Edits to an antibody Fv against a NIPSNAP domain-containing protein

The target was a NIPSNAP domain-containing protein from Gammaproteobacteria: MKQLRIYTLKDKNTAETYFHHHWPKHLISLPKFGIFINNVYLGTDDQASQVIAIVTLPDGCDPHALNQEYMRSEEFKADMEGFDISGIIRVEEISLETTLF

Starting heavy (HC) and light (LC) variable domains, each numbered sequentially: VH: EVQLQESGPSLVKPSQTLSLTCSVTGDFSTYILWSWIRKFPGNKLEYMGYIFADVITGYHPSLKSRISITRDTSKNQYYLQLNSVTTEDTATYYCASGSLEVWGAGTTVTVSS VL: DIVLTQSPATLSVTPGDSVSLSCRASQSVGTYLHWYQQKSHESPRLLIKYVSELQSGIPSRFSGSGSGTDFTLSINSVETEDFGMYFCQQDNKQPHTFGGGTKLEIK

A model of the two together, with the target as the first chain:
């Protein structure tokens, strides 16, 4: 099952830090929980405070429970070292049915 | 739009635990960060702490040994526990969302014998 | 902790006056400085984010300026609805902190 995830950070600088310094670490940690990363984007212009990810979750999983398991993990804690988590102020999750190609 | 409302006791005795509830209604599905703030007599505001993604908490260092912020996802509620209260914990307590854009109405708690 | 010092503690003014409220940080907060209004028996209301970004629904008589450690909230032609408490807040570093407030009251 694919999800589009939109992370809204408190500002552009925080979004750049999250994207450039912390998301590369998630590329290693998320697959350990069965989460495949299709792509990750940094927004521009009016969306410069946003990081956008497309991920694929295991079939039949509870996305909320899986995300909580990941966020309690030592892997996630290590990925977020030095980052003020309260700088992530909104998260939107959009379930995706299929792709055009 | 999201609405927040605090509830709990208005009077707590010293050494007891203060327990407050923040009830969330409206369109809260995009909100991931929830905070507690208090205002002392004399108009001093203190950011007490937050819960992120229902899991990760961060607390003011002066409160870290006696504060707990938790979530009940089945009831759309966030909880504040403050252990071992003293008269210095007398304040109006607010819950708030995001970068403090939306605030609850506040609930006044007096700590007295 | 970053200490935010607001001055004056009280401003007594007549409606129609223009005023400036000061907020000083003990160390640089960059542009991570926000302003709140709190009227009697109400919750705080966000007025300005990031020093100078006026929030939706806030009258244009409110404006903000400053950088680093010195910040100002300005109110041109104070109206009777403007009386109350004004707080600055920083979120540059944990713990996030508030100023001690300035009370704007009728003369």
């Amino acid at each position: 099952m694919k999800q589009l995830r939109i992370y809204t950070l408190k500002d552009k600088n925080t979004a750049e830090t999250y994207f450039h310094h912390h998301w590369p670490k998630h590329l290693i940690s998320l697959p350990k929980f069965g989460i495949f990363i299709n792509n990750v984007y940094l927004g521009t212009d009016d969306q410069a405070s946003q990081v956008i990810a497309i991920v694929t979750l295991p079939d039949g999983c509870d996305p909320h429970a899986l995300n909580q398991e990941y966020m309690r993990s030592e892997e996630f804690k290590a990925d977020m070292e030095g980052f003020d988590i309260s700088g992530i102020i909104r998260v939107e999750e959009i379930s995706l049915e299929t792709t055009l190609f | 739009e999201v609405q927040l409302q605090e509830s709990g006791p208005s009077l707590v005795k010293p050494s007891q635990t203060l327990s407050l509830t923040c009830s969330v209604t409206g369109d809260f599905s995009t909100y991931i960060l929830w905070s507690w703030i208090r205002k002392f007599p004399g108009n001093k505001l203190e950011y007490m702490g937050y819960i992120f993604a229902d899991v990760i908490t961060g607390y003011h260092p002066s409160l870290k040994s006696r504060i707990s912020i938790t979530r009940d996802t089945s009831k759309n509620q966030y909880y504040l526990q403050l252990n071992s209260v003293t008269t210095e914990d007398t304040a109006t307590y607010y819950c708030a969302s995001g970068s403090l854009e939306v605030w609850g109405a506040g609930t006044t708690v007096t700590v007295s014998s | 902790d970053i200490v935010l010092t607001q001055s004056p503690a009280t401003l007594s003014v007549t409606p129609g006056d223009s005023v400036s409220l000061s907020c000083r940080a003990s160390q640089s907060v960059g542009t991570y400085l926000h302003w709140y209004q709190q009227k009697s028996h109400e919750s705080p209301r966000l007025l300005i984010k990031y020093v100078s970004e006026l929030q939706s629904g806030i009258p244009s008589r409110f404006s903000g300026s400053g950088s680093g450690t010195d910040f100002t909230l300005s109110i041109n032609s104070v109206e009777t609805e403007d009386f109350g408490m004004y707080f600055c807040q920083q979120d540059n570093k944990q713990p996030h902190t508030f100023g001690g407030g300035t009370k704007l009251e009728i003369k």

All structures and outcomes below are a structural model's predictions, unverified by measurement.

Trial 1 made HC Y50->D/F52->H in CDR-H2. Y50 had rested against target I85 and S86, and F52 against target I85 and I88. With these edits, binding was predicted to be poorer than at the start. The variant could not be placed reliably, perhaps because polar side chains suited the isoleucine patch badly.

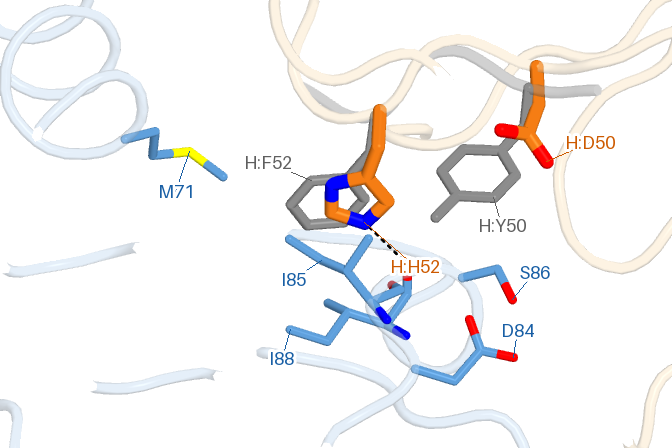
HC Y50->D/F52->H, with old side chains gray, new ones orange, and target M71, D84, I85, S86 and I88 blue. In every panel, a dashed line is a polar contact in that particular model; only those that persist from model to model count as bonds in the text.

Trial 2 made HC T30->S/A53->V/G98->F/S99->A. T30 had hydrogen-bonded backbone to backbone with target V91 and contacted target E92. A53 had touched target M71, while G98 and S99 grazed target I89. Predicted binding was greatly impaired. No dependable pose emerged; phenylalanine may have crowded the glycine's site, but no edit was isolated.

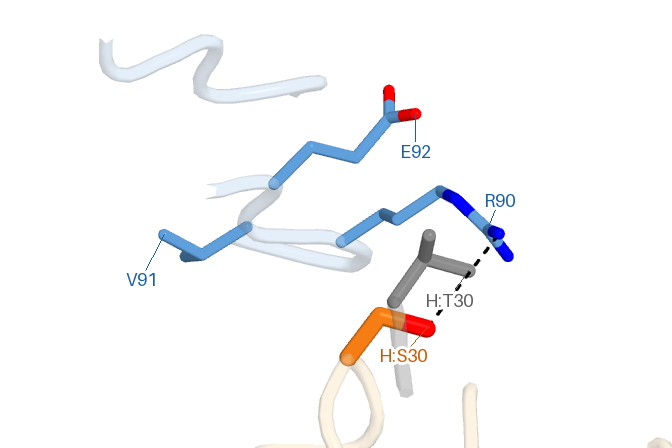
HC T30->S beside target R90, V91 and E92.

Trial 3 combined HC W34->R/S99->Q with LC Y32->Q/H96->Y. HC W34 had lacked lasting target contact, and HC S99 had grazed target I89. LC Y32 had touched target K10 and hydrogen-bonded to target D11, while LC H96 brushed target D84 and S86. The variant was predicted to grip better and became the best design so far.

HC Q99 now lay against target I89, LC Y96 hydrogen-bonded to target S86, and LC Q32 kept the bond to target D11. HC R34 stayed out of steady contact. Elsewhere, HC Y31 gained a backbone bond to target V91, while HC I32 lost contact with target I89 and V91. The longer reach of HC Q99 and LC Y96 may have helped, though credit could not be divided.

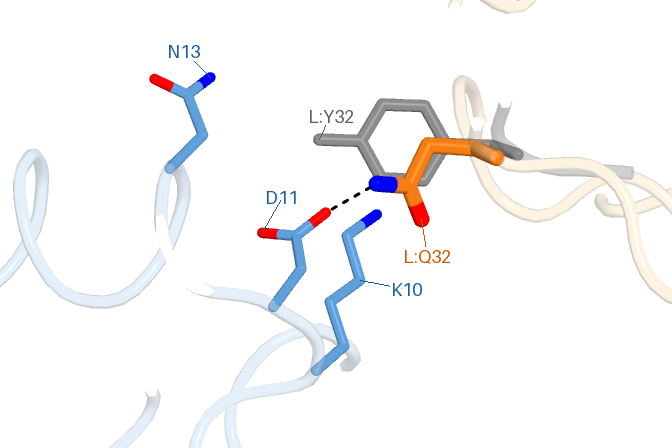
LC Y32->Q beside target K10, D11 and N13.

Trial 4 combined HC Y31->F with LC D91->E. HC Y31 had hydrogen-bonded to target N67 and the V91 backbone, and touched target V91 and E93. LC D91 had bonded through its backbone to target K10. The predicted verdict was a roughly equivalent binder, which was not kept. Both backbone bonds survived. HC F31 lost the hydrogen bond but lay against target H64, N67 and Q68, and LC E91 against target K10, so added packing may have offset the missing hydroxyl.

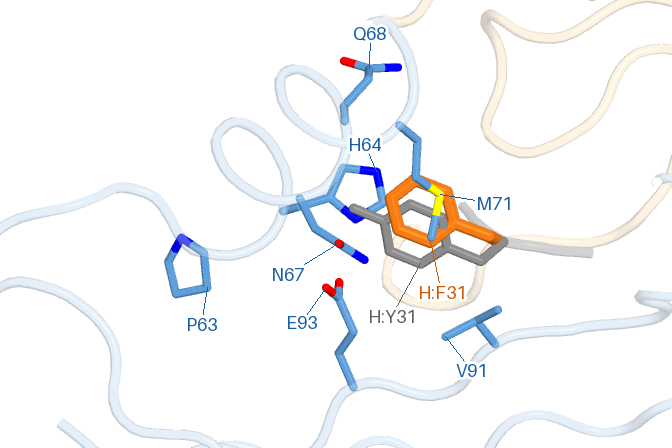
HC Y31->F among target P63, H64, N67, Q68, M71, V91 and E93.

Trial 5 combined HC F52->L with LC Y96->R. The phenylalanine had contacted target I85, I88 and V91, and the tyrosine had hydrogen-bonded to target S86. These edits yielded a much looser predicted binder than the best design so far. Its position was uncertain, so the loss of either ring could have been responsible.

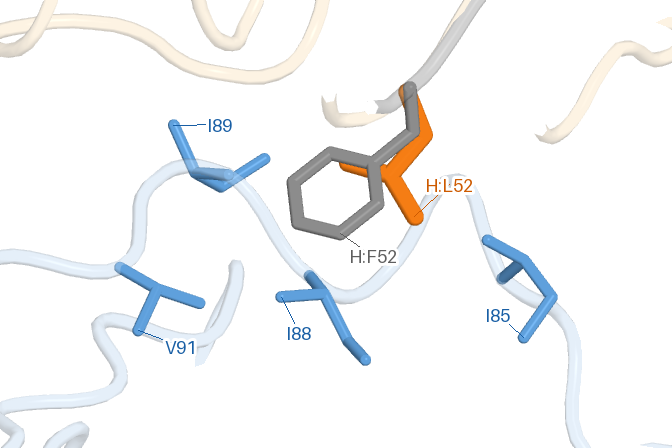
HC F52->L, overlaid on the earlier pose, with target I85, I88, I89 and V91.

Trial 6 made HC S29->N/I32->V in CDR-H1. S29 had made no persistent contact, and I32 had only skimmed target I89 and R90. The pair strengthened predicted binding and was carried forward. N29 hydrogen-bonded to the backbone of target V91, and V32 settled against target R90. A longer polar side chain and a smaller hydrophobic one probably fitted the loop more closely to this strand.

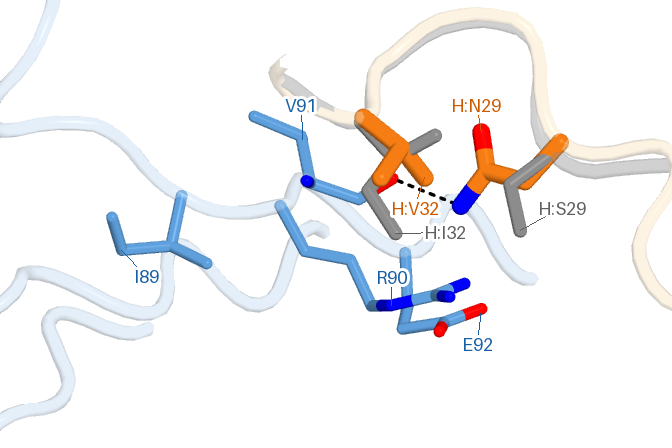
HC S29->N/I32->V beside target I89, R90, V91 and E92.

Trial 7 made HC T30->P, at a residue that by then touched target H64. Binding was predicted to be better, and the edit was kept. P30 retained that contact, while HC Y31 gained contact with target H64, HC N29 with target R90, and LC Q32 with target D11. Proline may have favored a loop shape that presented its neighbors well.

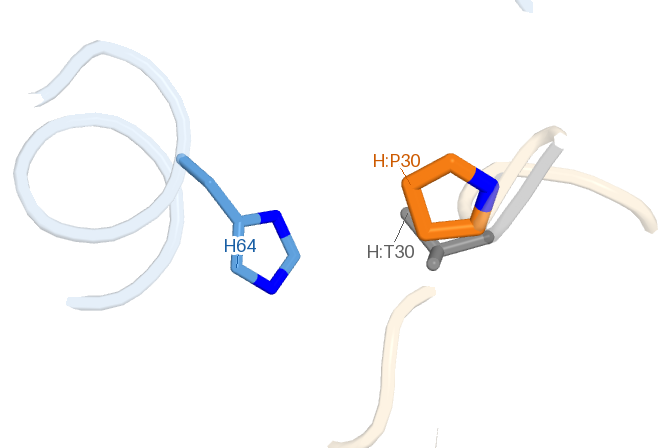
HC T30->P beside target H64.

Trial 8 made HC F52->P, replacing the ring that lay against target I85 and I88. Predicted binding was impaired relative to the best design so far. P52 reached only target I85. Despite new contacts nearby, HC P30 lost target H64, and HC Y31 lost its bond to target N67. Proline probably filled the hydrophobic site less well and may also have bent the loop.

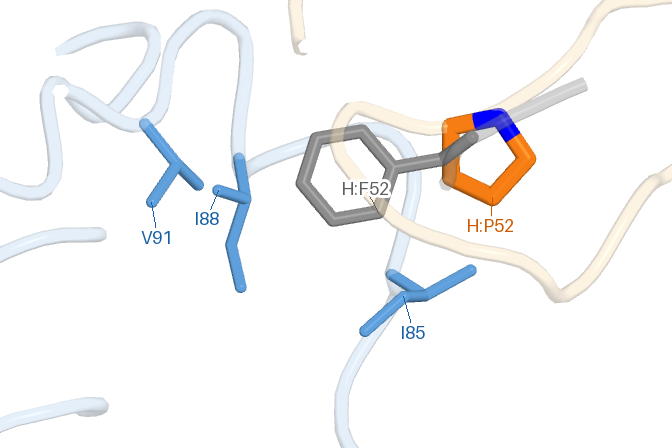
HC F52->P beside target I85, I88 and V91.

Trial 9 made HC F52->L/D54->Y. F52 had contacted target I85 and I88, and D54 had hydrogen-bonded to target Q68. The variant was predicted to grip worse. L52 reached only target I88, and Y54 touched target Q68 without the bond. CDR-H1 again lost contacts with target H64 and N67, suggesting that the two loops depended on each other for placement.

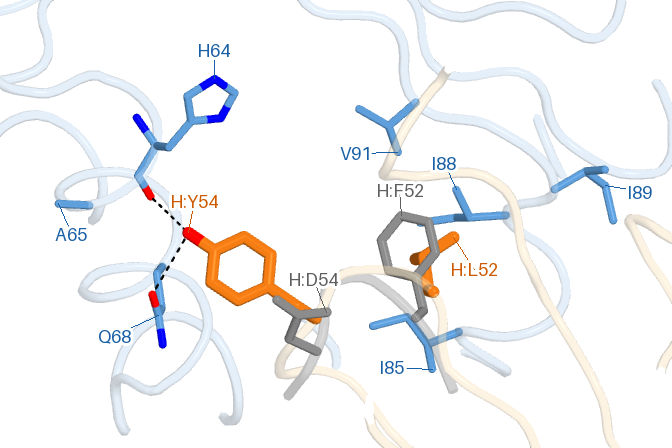
HC F52->L/D54->Y with target H64, A65, Q68, I85, I88, I89 and V91.

Trial 10 made HC A53->S/D54->E. Both residues had hydrogen-bonded to target Q68, A53 through its backbone, and A53 had also touched target M71. The predicted verdict was an improved binder, which became the best design so far. S53 kept only the M71 contact and HC F52 lost target I85, but E54 bonded to both target H64 and Q68, and HC V55 gained target Q68. Glutamate's extra length plausibly let it span a helical turn, although it was not tested alone.

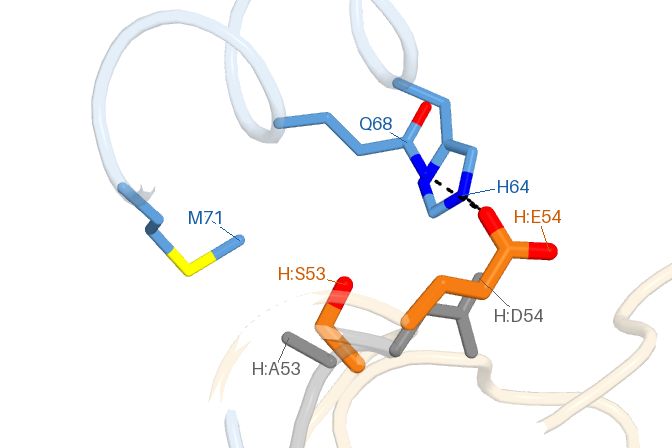
HC A53->S/D54->E beside target H64, Q68 and M71.

Trial 11 made HC D27->L/Q99->Y. D27 had formed a salt bridge with target R90, and Q99 had contacted target K10 and I89. These edits yielded a far looser predicted binder. L27 made no lasting contact, and Y99 kept only target I89. Losing the charge pair and rearranging contacts around target K10 may both have mattered, despite a new salt bridge from LC D91 to that lysine.

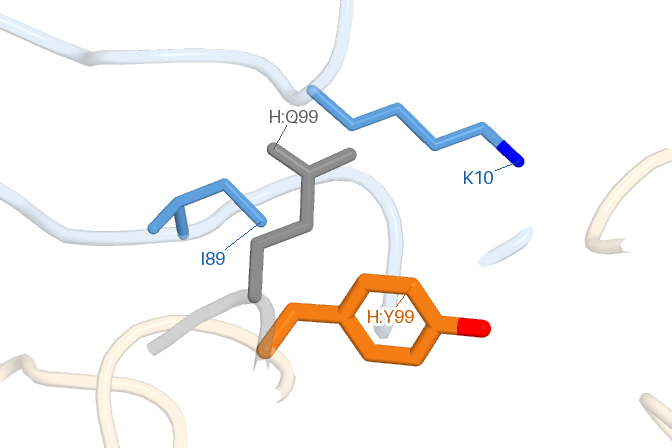
HC Q99->Y beside target K10 and I89.

Trial 12 combined HC D27->R/Y50->W/F52->I with LC Y96->F. HC D27 had paired with target R90, HC Y50 had touched target S86, and HC F52 had touched target M71 and I88. LC Y96 had hydrogen-bonded to target S86. The set greatly weakened predicted binding. No trustworthy pose was found; repulsion between arginines and the missing tyrosine hydroxyls were among the possible causes.

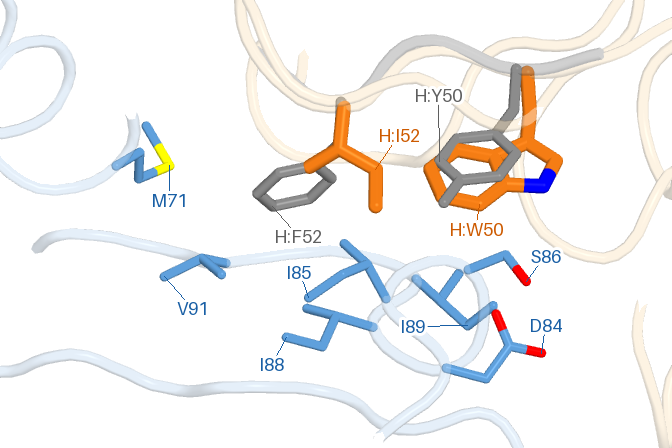
HC Y50->W/F52->I, overlaid on the earlier pose, with target M71, D84, I85, S86, I88, I89 and V91.

Trial 13 combined HC V32->Q/Y50->F with LC N92->E/Y96->Q. HC V32 had touched target R90, and HC Y50 target S86. LC N92 had bonded through its backbone to target K10, and LC Y96 had bonded to target S86. Binding was predicted to be poorer. HC Q32 gained a bond to target R90 and HC F50 added target I85, but LC E92 lost steady contact and LC Q96 only grazed target S86. The LC losses probably outweighed the gains.

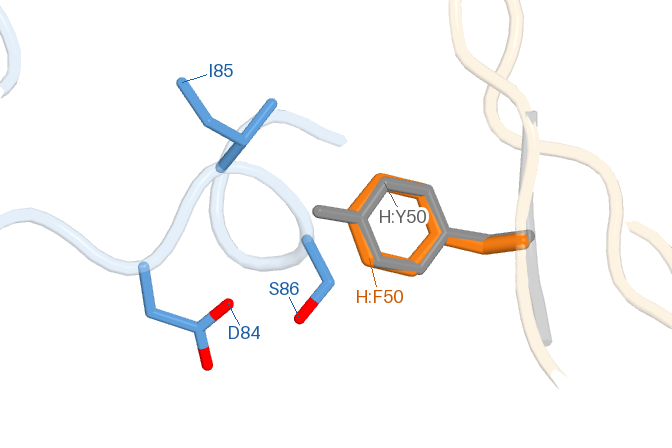
HC Y50->F beside target D84, I85 and S86.

Trial 14 combined HC D27->W/V32->D/F52->M with LC D91->W. HC D27 and V32 had engaged target R90, HC F52 target M71 and I88, and the LC D91 backbone target K10. Predicted binding was severely impaired. The variant had no reliable placement, leaving no contacts to explain the result.

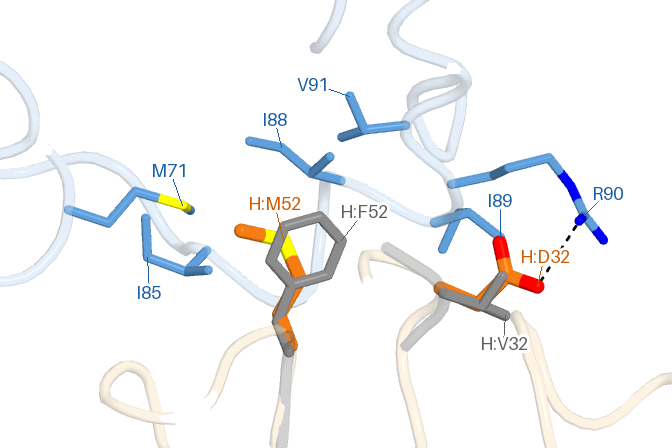
HC V32->D/F52->M with target M71, I85, I88, I89, R90 and V91.

Trial 15 made HC V32->T/F52->S. V32 had rested against target R90, and F52 against target M71 and I88. The variant was predicted to grip far worse. T32 hydrogen-bonded to target R90, but S52 merely brushed target I85, and HC Y31 lost its backbone bond to target V91. Serine was probably too small and polar for the hydrophobic site.

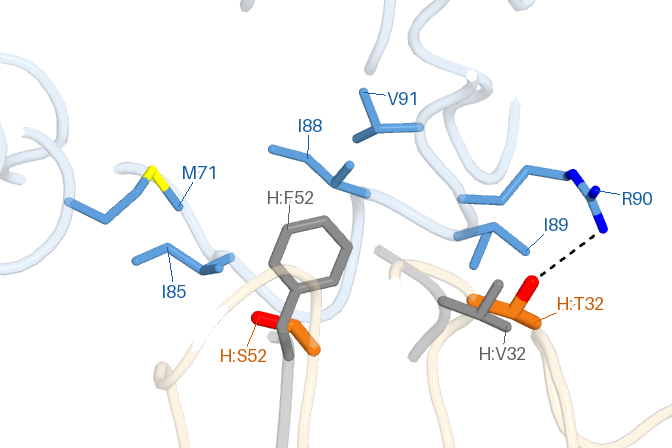
HC V32->T/F52->S with target M71, I85, I88, I89, R90 and V91.

Trial 16 made HC P30->G, removing the ring that touched target H64. The predicted verdict was a comparable binder, and proline was retained. G30 only skimmed target V91 and E93. HC D27 and N29 lost their bonds to target R90 and V91, but HC F28 met target R90 and E92, and HC N29 paired with the target E93 backbone. The more flexible loop apparently found an alternative fit.

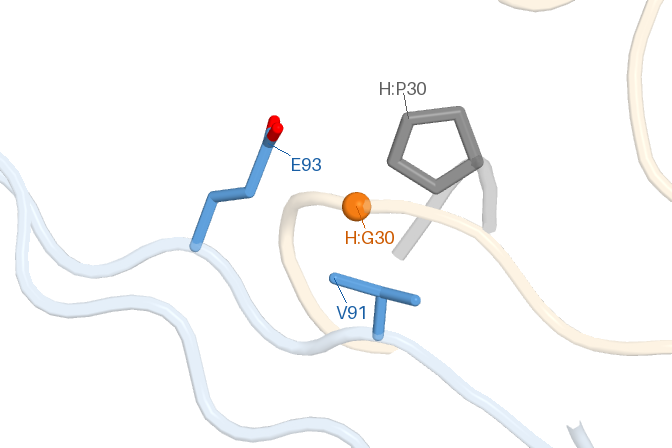
HC P30->G, with the old binder overlaid on the new pose, beside target V91 and E93.

The best design overall came from trial 10 and carried HC S29->N/T30->P/I32->V/W34->R/A53->S/D54->E/S99->Q and LC Y32->Q/H96->Y. It was predicted to bind far better than the start, with a confidently modelled interface. Its sequence was: VH: EVQLQESGPSLVKPSQTLSLTCSVTGDFNPYVLRSWIRKFPGNKLEYMGYIFSEVITGYHPSLKSRISITRDTSKNQYYLQLNSVTTEDTATYYCASGQLEVWGAGTTVTVSS VL: DIVLTQSPATLSVTPGDSVSLSCRASQSVGTQLHWYQQKSHESPRLLIKYVSELQSGIPSRFSGSGSGTDFTLSINSVETEDFGMYFCQQDNKQPYTFGGGTKLEIK

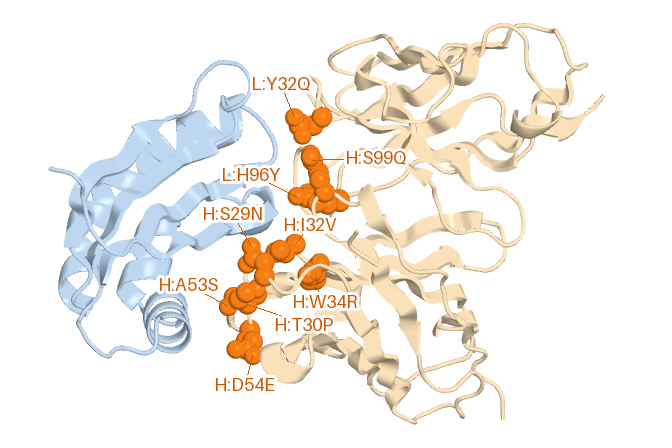
The final complex, with target pale blue, binder pale orange, and side chains differing from the start as orange spheres.

Overall, the predictions favored a CDR-H1 lying along the target's I89–E93 strand, with backbone bonds from HC Y31 and L33, an aromatic ring at HC 31, and asparagine and valine at HC 29 and 32. Proline or glycine served at HC 30. An acid at HC 27 complemented target R90, although the glycine variant managed without that salt bridge.

The target's hydrophobic M71, F76, I85 and I88 favored phenylalanine at HC 52, supported by HC I56. The polar helix face at target H64 and Q68 suited glutamate at HC 54, introduced with serine at HC 53. Tyrosines at HC 50 and LC 96 engaged target S86, while glutamines at HC 99 and LC 32 and the CDR-L3 backbone held target K10 and D11.

The predictions disfavored every variant that replaced HC F52, HC D27, HC Y50 or LC Y96, though only HC F52->P was tested alone. They argued most consistently against giving up the HC 52 ring, even where a new hydrogen bond appeared elsewhere.